Editing a minibinder against a bacterial HEPN domain-containing protein

The binder covers a surface of a bacterial HEPN domain-containing protein made up of a helix with exposed hydrophobic and acidic side chains, the loop after it, and a neighbouring stretch of strand and loop.

Target sequence: MIWQMGDEYAILESIKKLVISGKYRVRIHAIRHMIEEGFNETNTIEALTGNSKIIENYPDDYRCLILGNFHFAEATTSPLHTVCDYSMPDLIDIVTAYIPQKPWWITPTKRGKSS

Starting binder, 89 residues: SKEEEEQRARVNQILLEINRAAGKLVLKYLKKYPDQVEEQRKKILKKINKLTLKKAKKNKIKEKYTKKILKHGKTAVDKAIEMYLKAQQ

Modelled complex:
Amino acid sequence: MIWQMGDEYAILESIKKLVISGKYRVRIHAIRHMIEEGFNETNTIEALTGNSKIIENYPDDYRCLILGNFHFAEATTSPLHTVCDYSMPDLIDIVTAYIPQKPWWITPTKRGKSS
Amino acid sequence: SKEEEEQRARVNQILLEINRAAGKLVLKYLKKYPDQVEEQRKKILKKINKLTLKKAKKNKIKEKYTKKILKHGKTAVDKAIEMYLKAQQ
């Protein structure tokens, strides 16, 4: 079944529910970004479960890119991109996560030049 | 005040830079010396402290904020090591 654009709200709500319930796993590529870019799993969960939104959805592959924000330091927030695999009904795969940066992203929602 | 806002902005940028530096050093030295975690932790922290003092001087950071960045650097190194070791399991 092909997802419609309106289904993104339902997908996001399902992702948040599973993540809040601890029903997720973090893949190694996400962990490597965490170390290299200086954020952690707690920051990633904060970004996913707060005021987040799907900014790209690939329903044929059951993957989406979610934009959220986390507290990087006292009184400072950072945007975070998280790639989630929602193919399993009871588990979210956090495939990768990274802080959106130029030149790949002009803003957290607007891609730069294709590579 | 405007001056305090400028200080906090510079501090926040340095905190990010310290996090990234800690992560890079941990990945580099724990990969090379996986059986020397505590020894490498001490060396990495020494490098991070030197980097903090250099950045604080260059950016004219007030002493009270420099102390906060030094404390942050300890945490950044320890968290990076923790994540690295978990990833090896």

The structures and outcomes here are all model predictions, so experiments might show different effects on binding.

At the start, binder helix 1 lays N12 against target T76, L16 against F72, N19 against G38 and F72, R20 against E37, and L27 against I35 and E36. From helix 3, binder M83 meets target M34, I35 and N40, and A87 meets I31. Each candidate is made from, and compared with, the current lead, meaning the best design so far.

1. G23A+L27K+M83K changes three binder residues around target I35. G23 only grazes it, L27 also covers target E36, and M83 also reaches M34 and N40. The predicted effect is negative. The candidate has no reliable placement on the target. Putting lysines beside an exposed isoleucine is plausibly costly, but the edits cannot be judged separately.

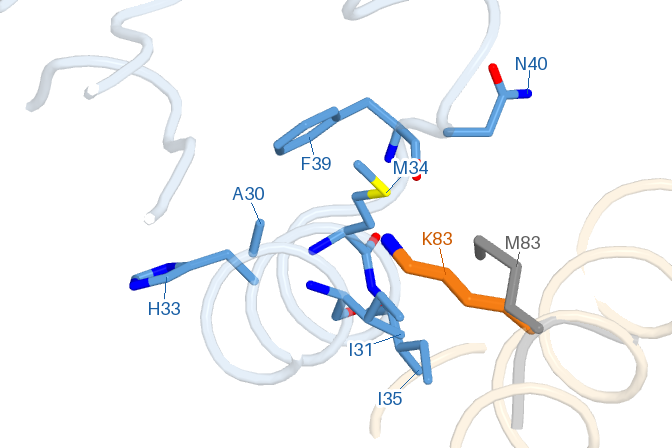
M83K laid onto the earlier design's pose, with the old side chain gray, the new one orange, and target residues including M34, I35 and N40 blue. Dashes in these pictures mark polar contacts in a single prediction; only those that persist from model to model count as bonds in the text.

2. G23I alone puts a branched side chain on helix 1, where the glycine just brushes target I35. This edit has a negative predicted effect, and no dependable complex emerges. Glycine probably lets the binder helix approach the target more closely than isoleucine allows.

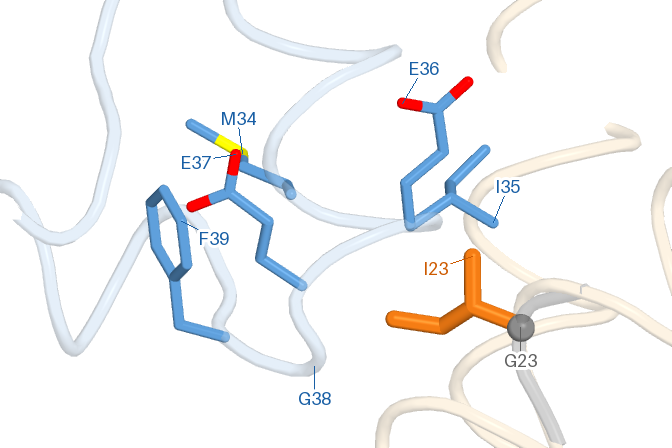
G23I laid onto the earlier design's pose, with target residues M34 through F39.

3. K79Q replaces a helix 3 lysine that makes marginal contact with target N40. Here the predicted effect is positive, and the candidate becomes the current lead. The glutamine touches N40 just as lightly, so the contacts do not explain the gain.

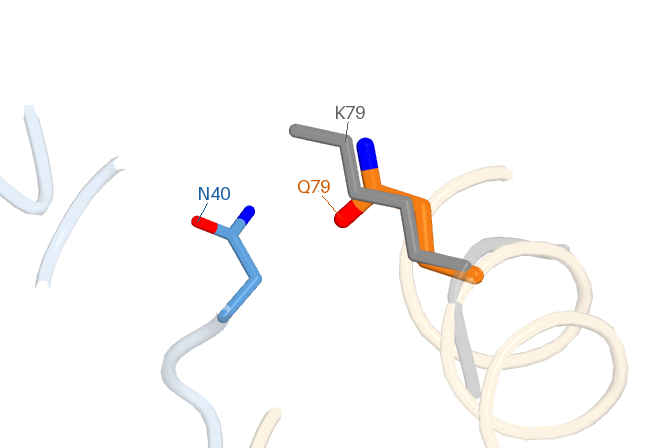
K79Q beside target N40.

4. R20A trims the binder arginine that rests against target E37. The predicted effect is strongly negative, with no trustworthy binding arrangement left. Alanine has neither the reach nor the charge to complement a glutamate, and either loss could matter.

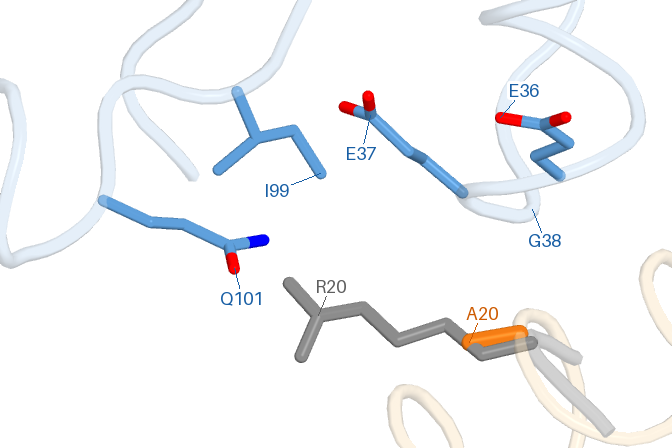
R20A with target E36, E37, G38, I99 and Q101.

5. L27Y puts an aromatic ring in place of the binder leucine lying across target I35 and E36. A large negative effect is predicted, and the binder's position becomes uncertain. The longer, more rigid tyrosine probably fits poorly against this turn of the target helix.

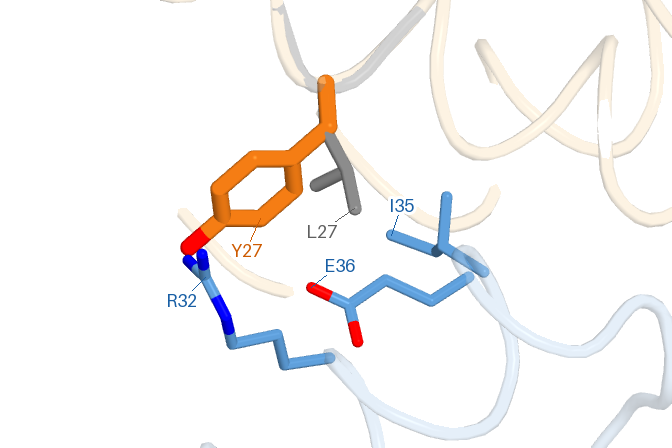
L27Y laid onto the earlier design's pose, with target R32, I35 and E36.

6. L15I+M83Q+A87M edits both contacting helices. Binder L15 skims target A73, M83 sits against M34, I35 and N40, and A87 against I31. The predicted effect is positive, so all three edits join K79Q in the current lead. I15 now grazes target F72. Q83 gives up M34, keeps I35 and N40, and hydrogen bonds to the backbone of target F39, while M87 spreads over target I28, I31, R32 and I35. Both the new bond and the broader hydrophobic cover could help, though neither is tested alone.

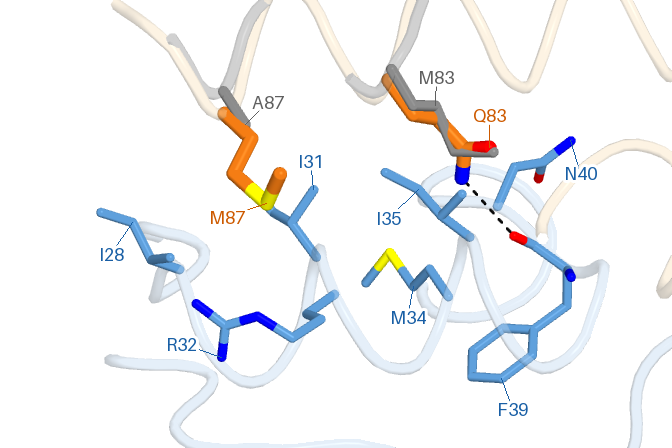
M83Q and A87M with target I28, I31, R32, M34, I35, F39 and N40.

7. L16M+Q83L+M87D alters the binder leucine on target F72, the glutamine bonded to F39, and the methionine covering I28, I31, R32 and I35. Together they have a strongly negative predicted effect, and the complex cannot be placed with confidence. An aspartate among isoleucines is a natural suspect, since burying charge is expensive, but the other edits may contribute.

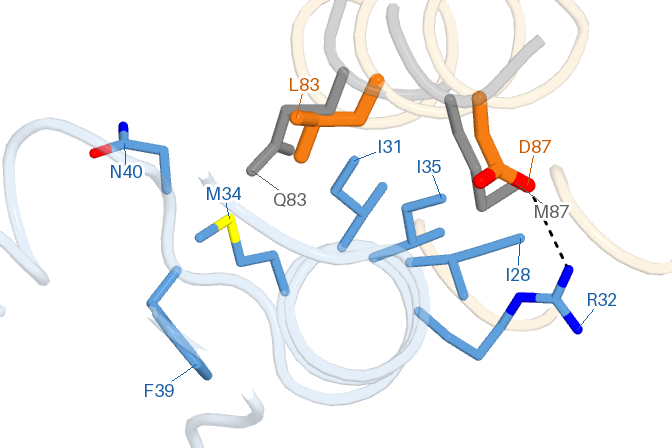
Q83L and M87D with target residues including I28, I31, I35 and F39.

8. Q83F changes only the binder glutamine that contacts target I35 and N40 and bonds to the F39 backbone. The effect is predicted to be strongly negative. No reliable interface remains to inspect, but phenylalanine cannot make that hydrogen bond, and its ring may be too wide for a site that accommodates flexible methionine or glutamine.

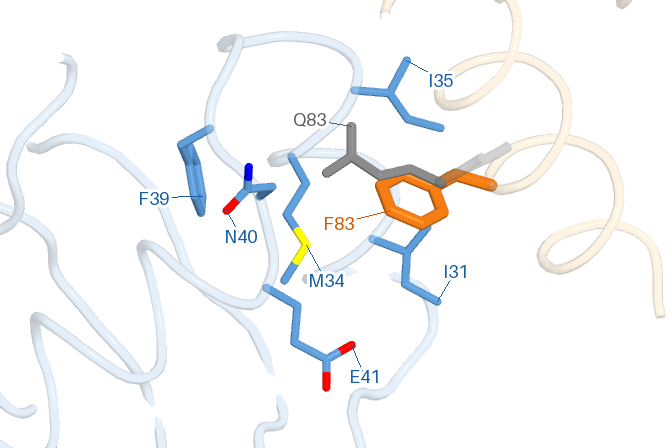
Q83F with target I31, M34, I35, F39, N40 and E41.

9. L27Q swaps the binder leucine on target I35 and E36 for a polar residue of similar size. Its predicted effect is negative by a wide margin. Q27 still lies against I35 but loses E36. Taken with the tyrosine result, this suggests that the position needs both leucine's hydrophobicity and its compact shape.

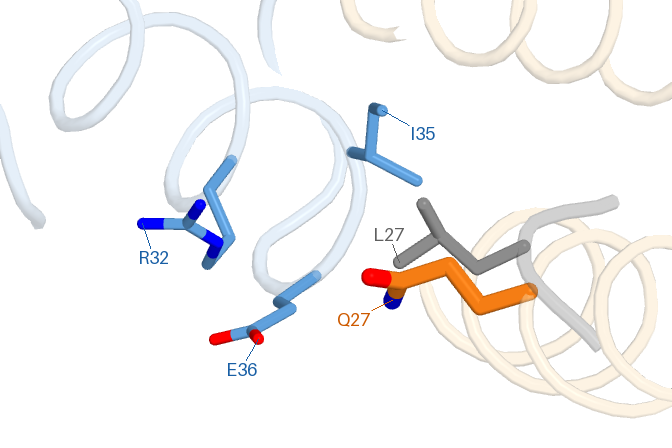
L27Q with target R32, I35 and E36.

10. A80V enlarges a helix 3 alanine that scarcely reaches target I35. The predicted effect comes out negative. Valine makes fuller contact with I35, but binder Q83 loses its hydrogen bond to the target F39 backbone. The extra bulk may shift the local fit, costing more than it adds.

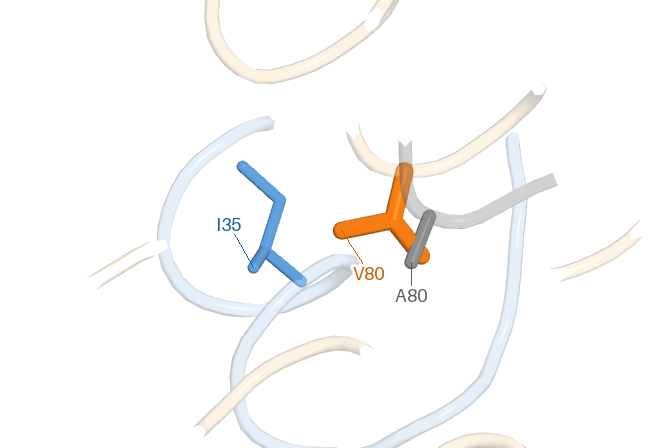
A80V beside target I35.

11. I15H replaces a binder isoleucine in glancing contact with target F72. The predicted effect is roughly neutral, and the current lead keeps I15. Histidine lightly touches target F72 and A73, and binder N12 gains contact with A73. Position 15 appears to sit at the rim, where side chain identity matters less.

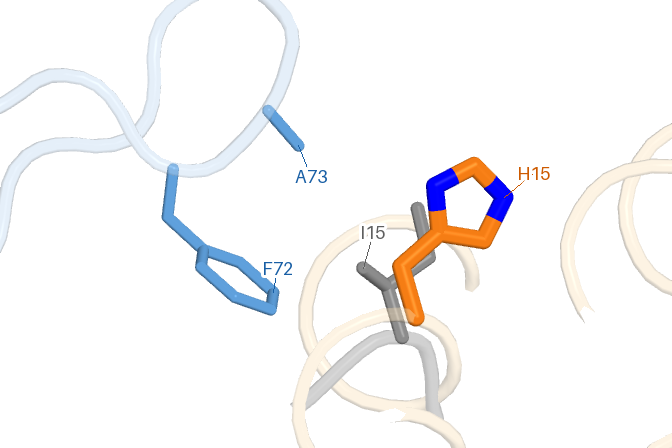
I15H with target F72 and A73.

12. T52V+Q79K+Q83L combines an edit on helix 2, where T52 has no persistent target contact, with two on helix 3. In the current lead, Q79 now hydrogen bonds to target N40, and Q83 to the F39 backbone. A negative effect is predicted. L83 contacts target I31, M34, I35 and N40, and binder K86 gains I31, yet both hydrogen bonds disappear and K79 only brushes N40. Added nonpolar contact seems not to repay those bonds, although T52V could also play a part.

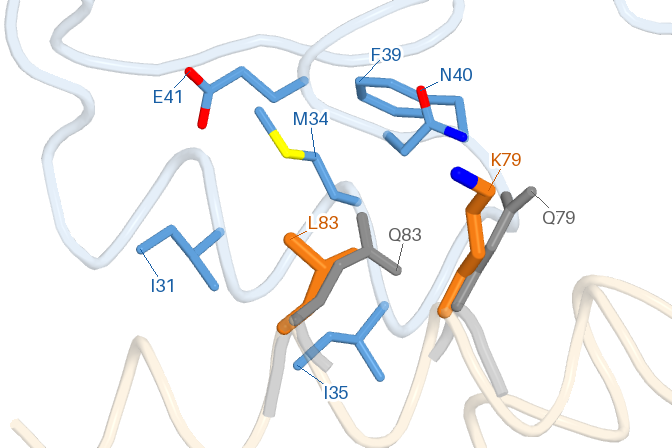
Q83L and Q79K with target I31, M34, I35, F39, N40 and E41.

13. N12S+G23S+K86R changes the binder asparagine that hydrogen bonds to target T76, the glycine next to I35, and the lysine that forms a salt bridge with E41. The combination's predicted effect is strongly negative, leaving the binding mode unresolved. Serine may be too short at position 12 or too large at 23, and arginine may alter the salt bridge's geometry, so no single cause can be assigned.

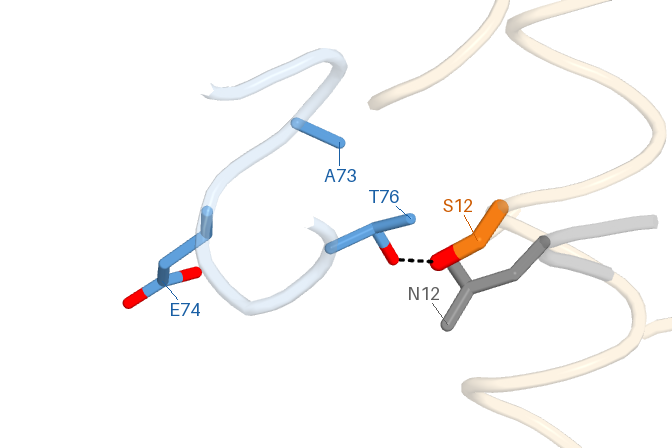
N12S with target A73, E74 and T76.

14. I15A+A80V+Y84M edits binder residues with only faint contacts, I15 with target F72, and A80 and Y84 with I35. The prediction is a large negative effect, and the binder finds no convincing placement. A80V is already unfavorable alone, and removing bulk at 15 and 84 might also disturb the binder's own packing.

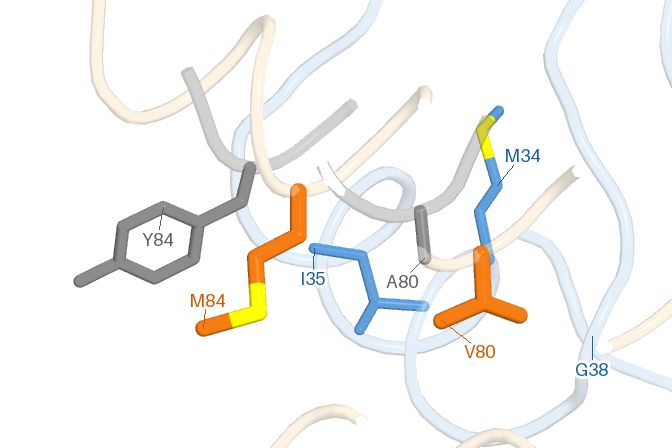
A80V and Y84M with target M34, I35 and G38.

15. G23I is now made in the current lead from candidate 6, where the glycine still lies at the edge of target I35. In this background the predicted effect is strongly negative. Again there is no well-defined complex, consistent with too little room between the binder and target helices.

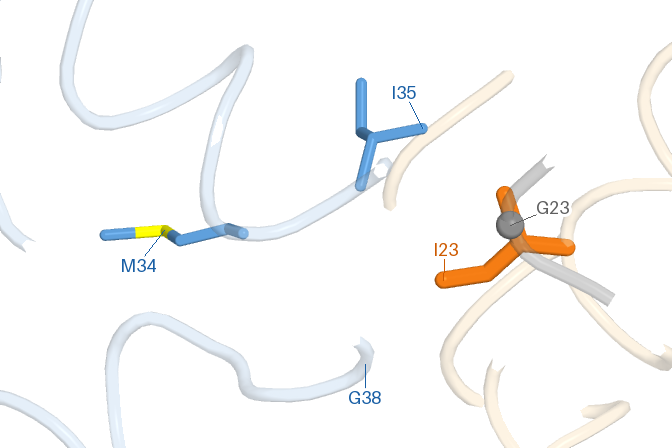
G23I with target M34, I35 and G38.

16. N12D turns the binder asparagine that touches and hydrogen bonds to target T76 into a similarly shaped acid. The predicted effect is positive, and the edit enters the current lead. D12 keeps both interactions with T76 and adds contact with target A73. Elsewhere, binder R20 gains a hydrogen bond to the target E37 backbone, while Q83 loses contact with N40. A carboxylate is a good acceptor for a threonine hydroxyl, and it may help helix 1 settle more favorably.

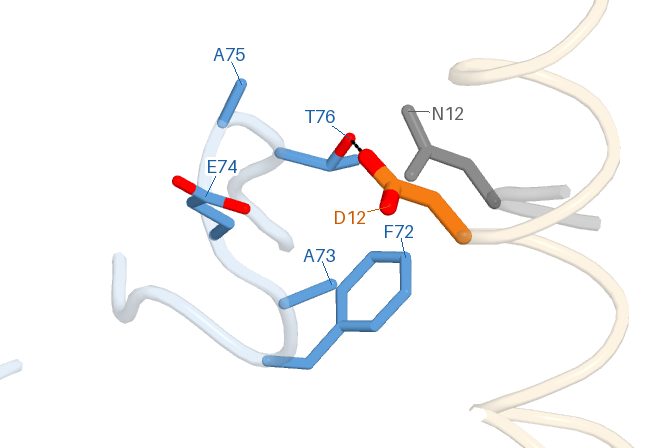
N12D with target F72, A73, E74, A75 and T76.

The best design overall is candidate 16, which carries N12D+L15I+K79Q+M83Q+A87M. It is predicted to be far better than the start, with a confidently modelled interface.

Final binder: SKEEEEQRARVDQIILEINRAAGKLVLKYLKKYPDQVEEQRKKILKKINKLTLKKAKKNKIKEKYTKKILKHGKTAVDQAIEQYLKMQQ

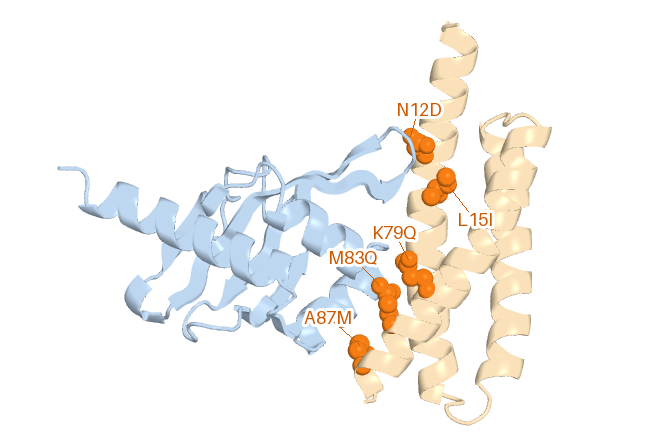
The whole final complex, with the target pale blue, the binder pale orange, and side chains that differ from the start as orange spheres.

The predictions favor a binder that covers the hydrophobic face of the target helix with aliphatic side chains. Leucine suits binder position 27, against target I35 and E36, and the best design has a long, flexible methionine at 87 across I28, I31, R32 and I35. Binder L16 supplies similar cover for target F72, although neither 16 nor 87 is edited alone.

Around that patch, they favor well-placed polar groups. On helix 1, D12 bonds to target T76, N19 to the G38 backbone, and R20 to the E37 backbone. On helix 3, Q79 bonds to target N40, Q83 to the F39 backbone, and K86 pairs with E41. Binder position 15 appears more forgiving.

The predictions argue against replacing the binder's glycine at 23 with a bulky residue, enlarging A80, shortening R20, or putting aromatic rings at 27 or 83. They also disfavor a polar residue at 27 and, less certainly, a charge at 87. Extra hydrophobic contact appears to be a poor trade when it costs the hydrogen bonds to the target loop at F39 and N40.